Side-chain requirements of a minibinder against an amidohydrolase-related protein

A binder for this site had to cover exposed hydrophobic side chains while accommodating the charges scattered among them. The target, an amidohydrolase-related domain-containing protein from Actinomycetota, presented aromatic rings and prolines on its loops, close to acidic groups, and a helical surface where alanines lay between arginines.

Target sequence: MIIDAHVRLGTGREVDLTVEQLLATMDTLGIDHALVAPDERCTAYDNREGNEAVCSAAEASGGRLAAYAVANPWRGRSALDELARAKDAGAVALAVDPVLQGFDVLDGLLDPLLAFAGEQGWFVYIRTGTPPTALPLPAATLARRYPELRFLMGRSGATDFWIDAAPALRHAPNLHADTAYAPWDTVLSEFARDEQIGAGRCVFTTDAPYTVPRAETARILDWVTIDDTQRAEVLAGSAMRLLGANLPAGWA

Starting binder sequence: MGKPVEEMKEKRKKSRELVKKLLKDPDPSSALFKLKRAFEQFHKDFKRIYDKNPEELDDDENFDALFKLYRAMNQEMDDVYVKLRKRREEERR

In silico complex, binder last:
């Protein structure tokens, strides 16, 4: 089983991805399921439009897709009302993007949204890797403040701070790293074999459309030096544990 | 071989020349930043070439030829990363 734990649907500044393109790629690559997040504009501004689009795509997918919810933390109570509406529409996790949404992970702005995620049993995806607002060590500090939540660092090595990802993961047991856009296969192998991290904290994502999904999938299947048990964790097991009680029917 | 493979060969040649120079950089921290940027550019080039050629790269032989070039350069950069990381660790002692 292969679960792609993060894909961004819709129109970005440089790239886009339709549901039809995503499903066709998944069929070609043998990816059984994907978690879909709203596009950049909807993540930053038009949260409801984005949540409706990804929740509708998930509902229409025949059990192939599940949706992240987004809400800009600057909107206060309105953000919480939108997350509640997205939860009722079938969303299974929270996605946040400090750069697109204009906040610092440690400034306290996110706290009400994290409390809501805790009430729903949702894990929290944080887009990381871009200074100054979205770094691995601050994400680990946040994760330690919320030990009952599960966190996923998006693009764990896309920036200058891949070296810091391992210390962050060791610091916060509830922090996870995705595999997308990883610059060096050696780093992924080291995460999986590290006694304080392990393959159960590494989560397969393609982060389409920003990557080449065929290359990201082949990396985990064929290139990274890990054993078959570790590979099964990275490809699916880790994502299933992130989802927990929100794991969709038929994904197990 | 088609146009996408020829273009990727040229991108790899440029990346390889840059990466070889990074092993000689006297500052391993600076070299690591430059290596990261070289990888980012090479990945963007690979994705652009892949996205521009959907019909040609639907052929498995054509895709495999392109993919081997990407993978080989990625491995070369990984090898350089390991060496530069070790040098930086030694200099920080």
């Amino acid at each position: 089983m292969i679960i792609d734990a993060h894909v961004r649907l819709g129109t970005g500044r440089e790239v886009d991805l339709t549901v039809e393109q995503l499903l066709a790629t998944m069929d070609t690559l043998g990816i059984d399921h994907a978690l879909v997040a709203p596009d950049e504009r909807c993540t930053a501004y038009d949260n409801r439009e984005g949540n409706e689009a990804v929740c509708s795509a998930a509902e229409a997918s025949g059990g192939r897709l599940a949706a992240y919810a987004v809400a800009n933390p600057w909107r206060g109570r309105s953000a919480l009302d939108e997350l509640a509406r997205a939860k009722d529409a079938g969303a299974v996790a929270l996605a946040v993007d400090p750069v697109l949404q204009g906040f610092d992970v440690l400034d306290g702005l996110l706290d009400p949204l994290l409390a809501f995620a805790g009430e729903q049993g949702w894990f929290v995806y944080i887009r990381t890797g871009t200074p100054p607002t979205a770094l691995p060590l601050p994400a680990a500090t946040l994760a330690r403040r919320y030990p009952e939540l599960r966190f996923l660092m998006g693009r764990s090595g896309a920036t200058d701070f891949w070296i810091d990802a391992a210390p962050a993961l060791r610091h916060a047991p509830n922090l996870h790293a995705d595999t997308a856009y990883a610059p060096w296969d050696t780093v992924l192998s080291e995460f999986a074999r590290d006694e304080q991290i392990g393959a159960g904290r590494c989560v397969f994502t393609t982060d389409a459309p920003y990557t080449v999904p065929r290359a990201e999938t082949a990396r985990i299947l064929d290139w990274v030096t890990i054993d078959d048990t570790q590979r099964a964790e990275v490809l699916a097991g880790s994502a299933m544990r992130l989802l927990g009680a929100n794991l969709p029917a038929g994904w197990a | 071989m088609g146009k996408p493979v020829e273009e990727m060969k040229e991108k790899r040649k440029k990346s390889r020349e840059l990466v070889k120079k990074l092993l000689k950089d006297p500052d391993p921290s600076s070299a690591l930043f430059k290596l990261k940027r070289a990888f980012e550019q090479f990945h963007k080039d690979f994705k652009r070439i892949y996205d521009k050629n959907p019909e040609e790269l639907d052929d498995d032989e054509n895709f495999d030829a392109l993919f081997k070039l990407y993978r080989a350069m990625n491995q070369e950069m990984d090898d350089v990363y390991v060496k530069l990381r070790k040098r930086r660790e030694e200099e920080r002692r």

The 93-residue minibinder met this surface with helices 2 and 4. Below, residues numbered up to 93 belong to the binder and all higher numbers to the target. Each round introduced one or two mutations into the running best and was compared with it. All structures and outcomes were computed, and no statement about binding rests on experiment.

1. The first round combined K36W+E61K. In helix 2, K36 lay against the target's T159 and D160, while E61 in helix 4 had no lasting contact. The pair gave a predicted gain and became the running best. W36 kept the lysine's partners, reached A158, W162, P183 and W184, and hydrogen-bonded to the backbone of T159; K61 stayed clear of the target. An indole bridging two target loops was a plausible cause, although this round did not separate the mutations.

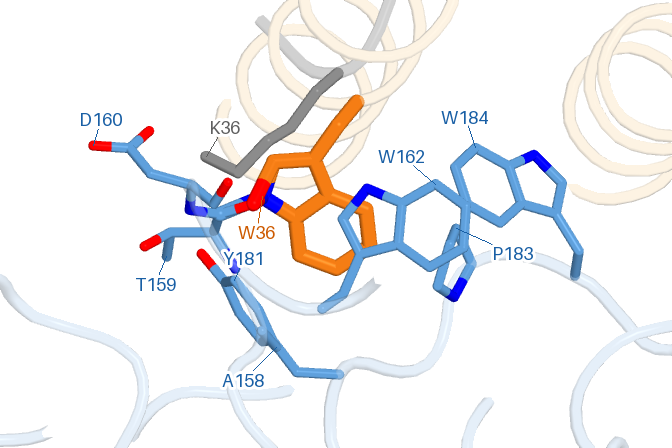
K36W beside A158, T159, D160, W162, P183 and W184, with the old side chain in gray, the new one in orange and target residues in blue. The close-ups each come from a single predicted structure, whose polar contacts are dashed; some don't hold up in repeat predictions, and the text doesn't count them.

2. F63W enlarged a ring in helix 4 that rested on the target's R214. This design was predicted to bind more tightly, and the mutation was kept. W63 covered V212 and A215 as well as R214, and binder N74 reached W223, though a salt bridge from D64 to R214 disappeared. The broader ring probably buried more nonpolar surface alongside the arginine.

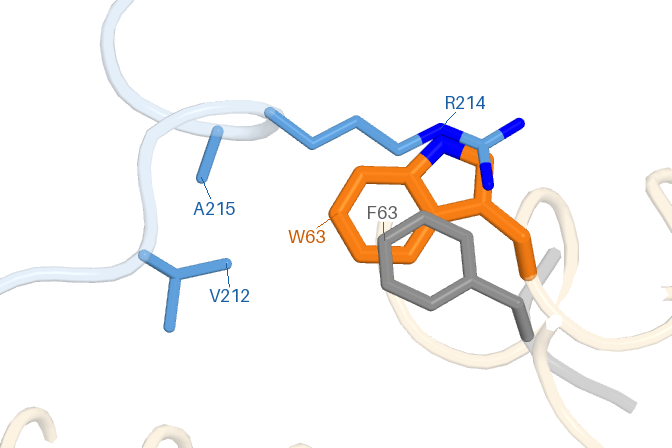
F63W with target residues V212, R214 and A215.

3. In helix 2, F46V shortened a side chain that sat on the target's V212 and A215. A large predicted loss followed, and F46 stayed. The valine only grazed V212, and the binder's Y50 also lost its hold on that residue, amid other shifts in contacts. Such small target side chains presumably needed a long hydrophobic partner to reach them.

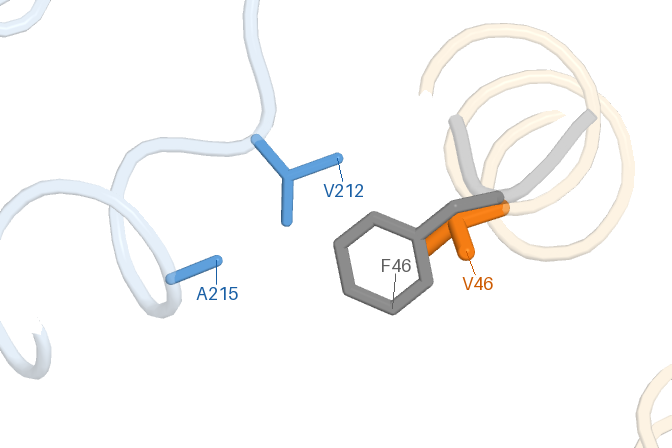
F46V with target residues V212 and A215.

4. K47E+W63F reversed a charge and restored the original ring at position 63. K47 had hydrogen-bonded to the backbone of target P209 and run along Y210, T211 and V212, while W63 spanned V212, R214 and A215. Predicted binding was much weaker, so neither was adopted. E47 made only glancing contacts, and F63 retained just R214. Round 2 suggested that the smaller ring explained part of the loss; the rest may have arisen because glutamate cannot donate a hydrogen bond to a backbone carbonyl.

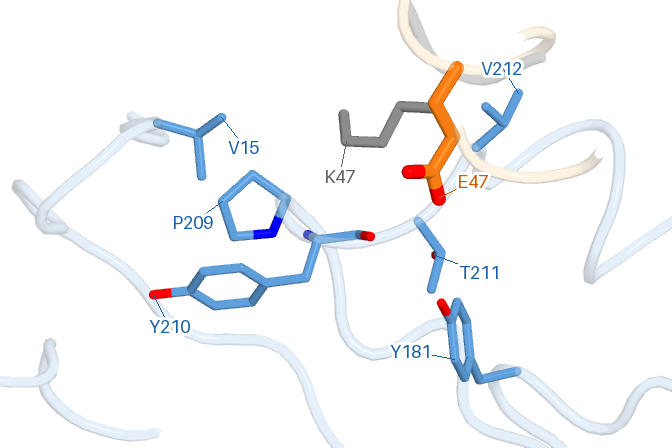
K47E with target residues Y181, P209, Y210, T211 and V212.

5. W36K+W63F returned both tryptophans to their starting identities. W36 had touched the target's A158, T159, W162, P183 and W184, and W63 the patch around R214. The result was a large predicted loss, leaving the running best unchanged. K36 touched only T159 and F63 only R214, consistent with reduced burial at two separate parts of the site.

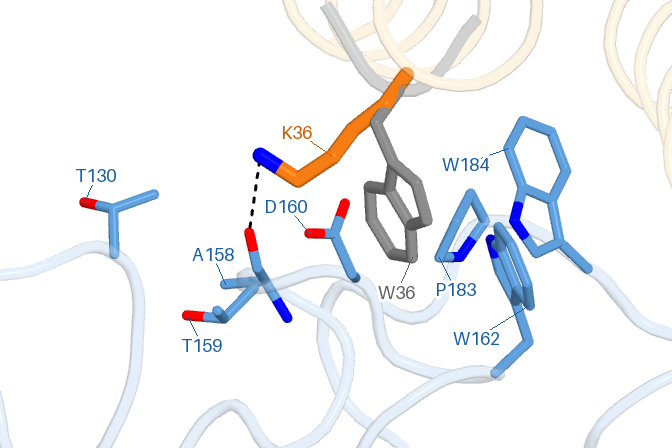
W36K with target residues A158, T159, W162, P183 and W184.

6. F46Q+F67H substituted polar residues for two phenylalanines. F46 covered target V212 and A215, and F67 in helix 4 covered A215, A218 and W223. The variant was predicted to bind far more weakly and was discarded. Q46 kept only V212 and H67 only W223, so both withdrew from A215. Methyl groups offer no hydrogen bonds to polar side chains, which probably made these poor matches, though their separate costs were unknown.

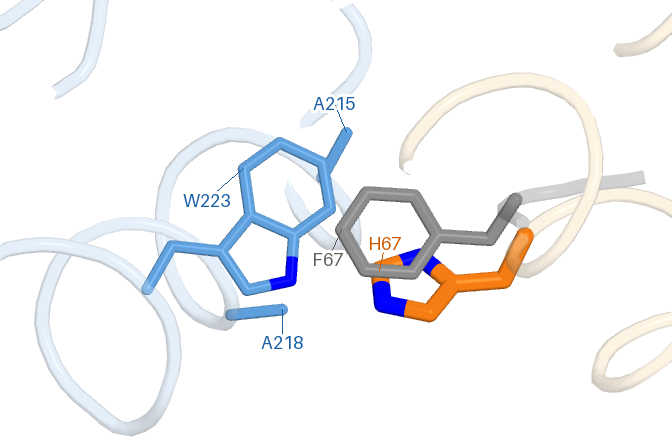
F67H with target residues A215, A218 and W223.

7. Next came E40K+F67W. E40 in helix 2 leaned on the target's T159, and F67 lay over A215, A218 and W223. Together they produced a large predicted loss and were not retained. The new residues looked well placed: K40 added a salt bridge to D160, and W67 kept the same partners. However, binder R37 lost its own bridge to D160, W36 left W184 and H43 left T211. The mutations may have disturbed the seating of helix 2, but the contacts did not show which was responsible.

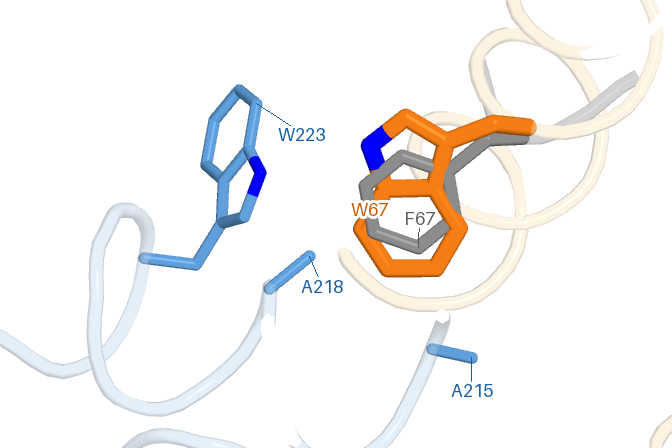
F67W with target residues A215, A218 and W223.

8. E40D+V80T shortened the acid touching target T159 and added a hydroxyl at a helix 4 position with no persistent target contact. The design was predicted to bind much more tightly and became the running best. D40 hydrogen-bonded to Y181, and W36 also reached Y181 while leaving W184; T80 remained outside the interface. The shorter acid may have been better placed to meet the tyrosine, although an indirect effect of T80 could not be excluded.

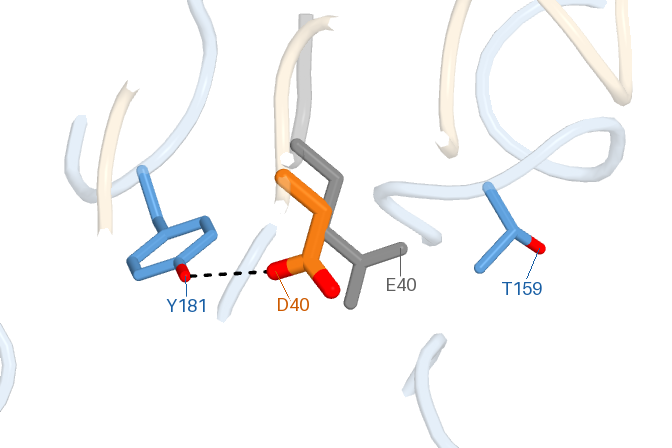
E40D with target residues T159 and Y181.

9. Y81F removed the hydroxyl from a helix 4 ring lying against the target's W162, W184 and V187. Predicted binding was essentially unchanged, and the tyrosine was kept. F81 touched the same residues, suggesting that the ring mattered more than the hydroxyl.

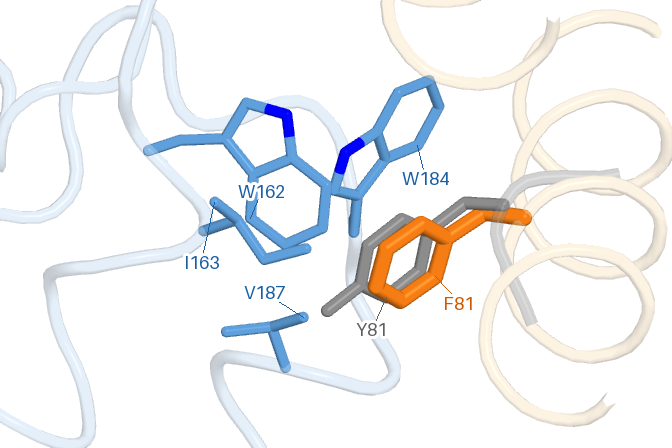
Y81F with target residues W162, I163, W184 and V187.

10. W36Y+Y81W exchanged ring types at two positions. W36 then contacted target A158, T159, Y181 and P183, and Y81 contacted W162, W184 and V187. This brought a predicted loss, and both were dropped. Y36 kept T159 but otherwise moved to D160, W162 and W184. W81 lost W162, and the neighboring V82 came away from T186. Aromatic character alone seemed insufficient, with ring shape probably mattering at one or both positions.

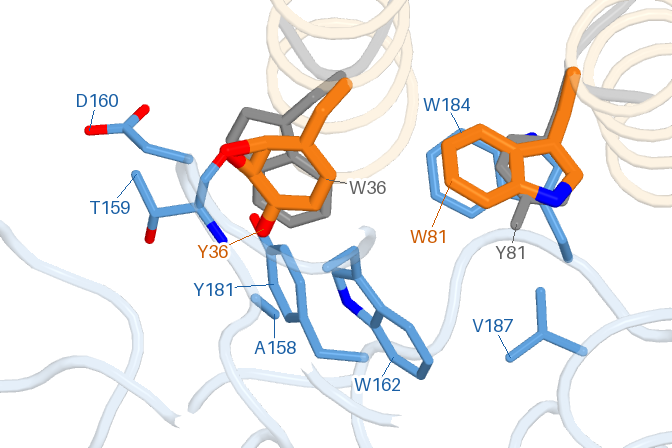
W36Y+Y81W with target residues A158, T159, D160, W162, Y181, W184 and V187.

11. W36K was then made alone, replacing the indole on the target's A158, T159, Y181 and P183. The lysine variant was predicted to bind more weakly, so W36 remained. K36 was itself well connected, hydrogen-bonding to the backbones of A158 and T159 and touching W162, P183 and W184. Yet binder F39 and D40 both lost Y181, and F33 lost D160. The tryptophan's advantage may therefore have lain partly in supporting its neighbors.

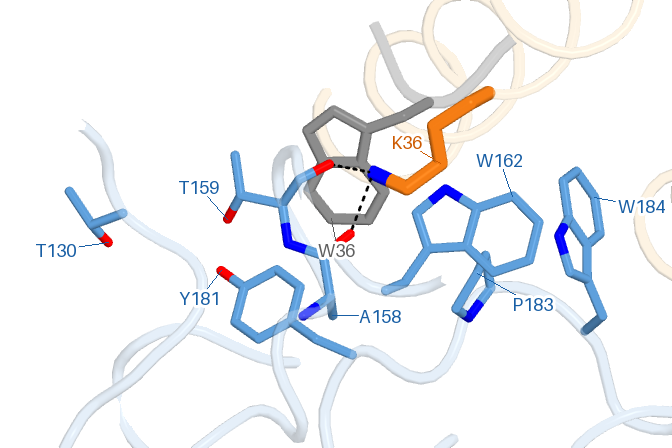
W36K with target residues A158, T159, W162, Y181, P183 and W184.

12. Y81I put a branched aliphatic residue in place of the ring contacting target W162, W184 and V187. The predicted loss was large, and Y81 was retained. I81 reached only W184, from which the binder's L35 and M77 separated, while V82 left T186. Since phenylalanine had been tolerated, the position appeared to need a ring's reach and flat face as well as hydrophobicity.

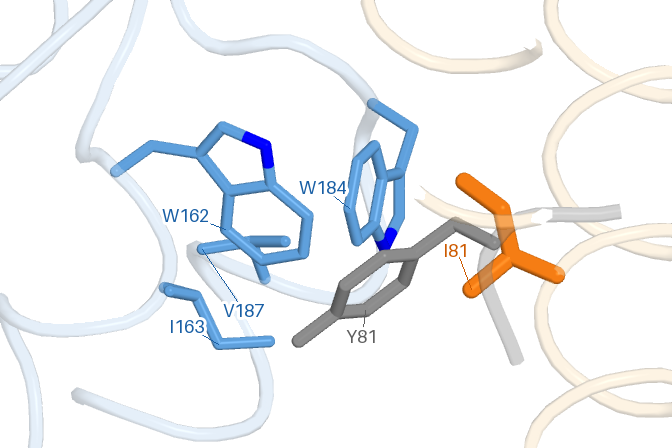
Y81I with target residues W162, I163, W184 and V187.

13. R71M+R88I replaced two arginines in helix 4. R71 rested on the target's W223, and R88 just brushed I163. A predicted gain made this the running best. M71 lay against both R219 and W223, and I88 settled on I163. Binder L32 also reached I163, N74 met P183, and L57 formed a backbone hydrogen bond with R214, though W36 left Y181. Removing a positive charge near R219 and giving I163 a nonpolar partner were both plausible contributions, but neither was tested alone.

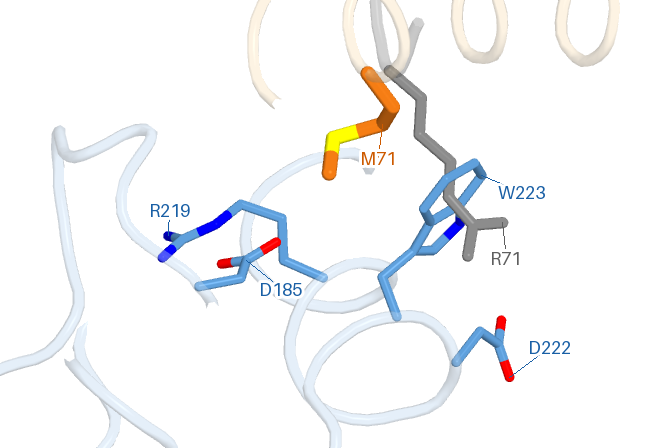
R71M with target residues D185, R219, D222 and W223.

14. W36Y+F39R altered two rings in helix 2. In the running best, W36 touched target T159, while F39 lay across Y181, A182 and P183. Binding was predicted to be far weaker, and the pair was set aside. Y36 shifted to W184. R39 hydrogen-bonded to the backbone of P183 and touched W184, but gave up Y181 and A182 and brought its charge near R219. Repulsion and lost hydrophobic cover were likely factors, though Y36 may have shared the cost.

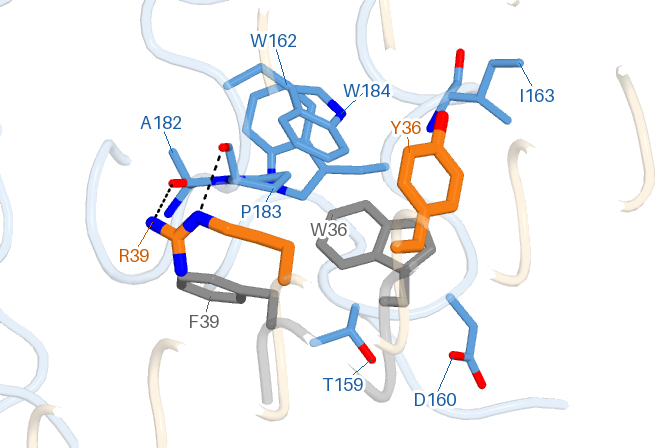
W36Y+F39R with target residues T159, D160, W162, A182, P183 and W184.

15. K86D+I88Y changed two positions late in helix 4, where K86 had no stable target contact and I88 touched the target's I163. There was no appreciable predicted gain or loss, and the running best stood. D86 stayed away from the target, while Y88 kept I163 and binder L32 lost it. This edge of the site seemed to accept either an aliphatic or an aromatic partner.

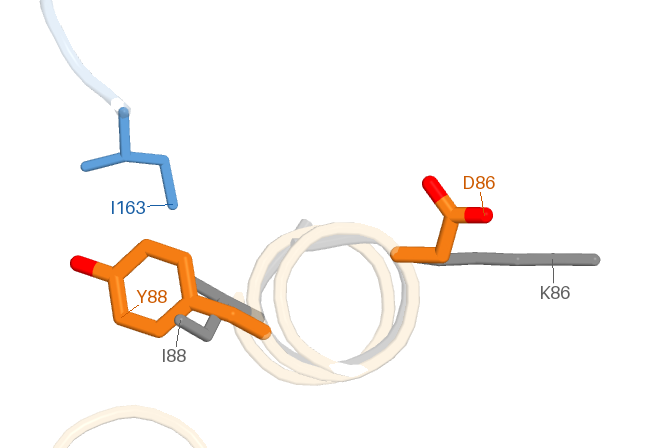
K86D+I88Y with target residue I163.

16. F39M+N74E replaced the ring over target Y181, A182 and P183 and an amide that also touched P183. The outcome was a predicted loss, and neither mutation was carried forward. M39 contacted P183 and W184 but, like arginine before it, left Y181 and A182. E74 formed a salt bridge with R219 while approaching the like-charged D185, and binder M71 lost R219. The new ion pair may have been outweighed by repulsion, poorer packing or both.

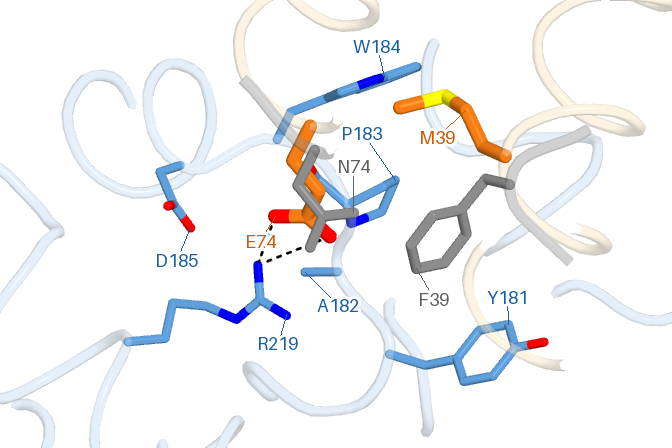
F39M+N74E with target residues Y181, A182, P183, W184, D185 and R219.

The best design overall came from round 13 and carried K36W+E40D+E61K+F63W+R71M+V80T+R88I. It was predicted to bind much more tightly than the starting binder, with a confidently modelled interface.

Final binder sequence: MGKPVEEMKEKRKKSRELVKKLLKDPDPSSALFKLWRAFDQFHKDFKRIYDKNPEELDDDKNWDALFKLYMAMNQEMDDTYVKLRKRIEEERR

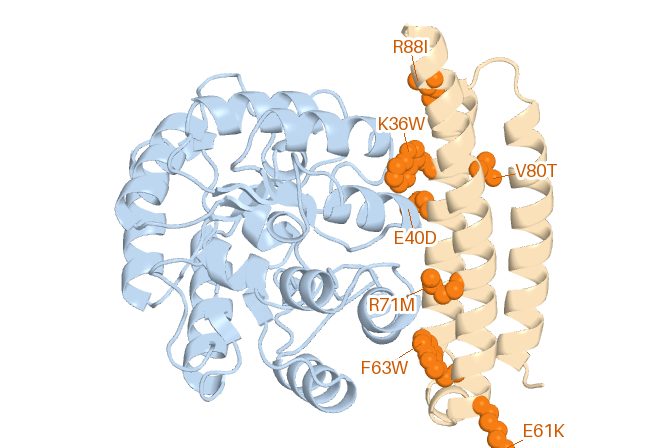
The final complex, with the target in pale blue, the binder in pale orange and side chains that differ from the start as orange spheres.

For this target, the predictions favored a largely aromatic binding face. Single mutations supported tryptophan at binder position 36 beside target T159, phenylalanine at 46 over V212 and A215, tryptophan at 63 against R214 and A215, and tyrosine or phenylalanine at 81 against W184 and V187. Paired mutations gave less direct support for phenylalanine at 39 on Y181 to P183 and at 67 on A215, A218 and W223. They also favored lysine at 47 for the P209 backbone, aspartate at 40 for Y181, methionine at 71 beside R219 and W223, and isoleucine or tyrosine at 88 on I163. The binder's hydrogen bonds from D78 to T186 and salt bridges from D60 to R214 and R85 to E190 were present but untested.

The predictions disfavored shrinking the rings at 46, 63 and 81, as well as designs with polar groups over A215, an acid at 47, or a new charge near a like one on the target. An added salt bridge did not ensure a predicted gain when the surrounding packing loosened.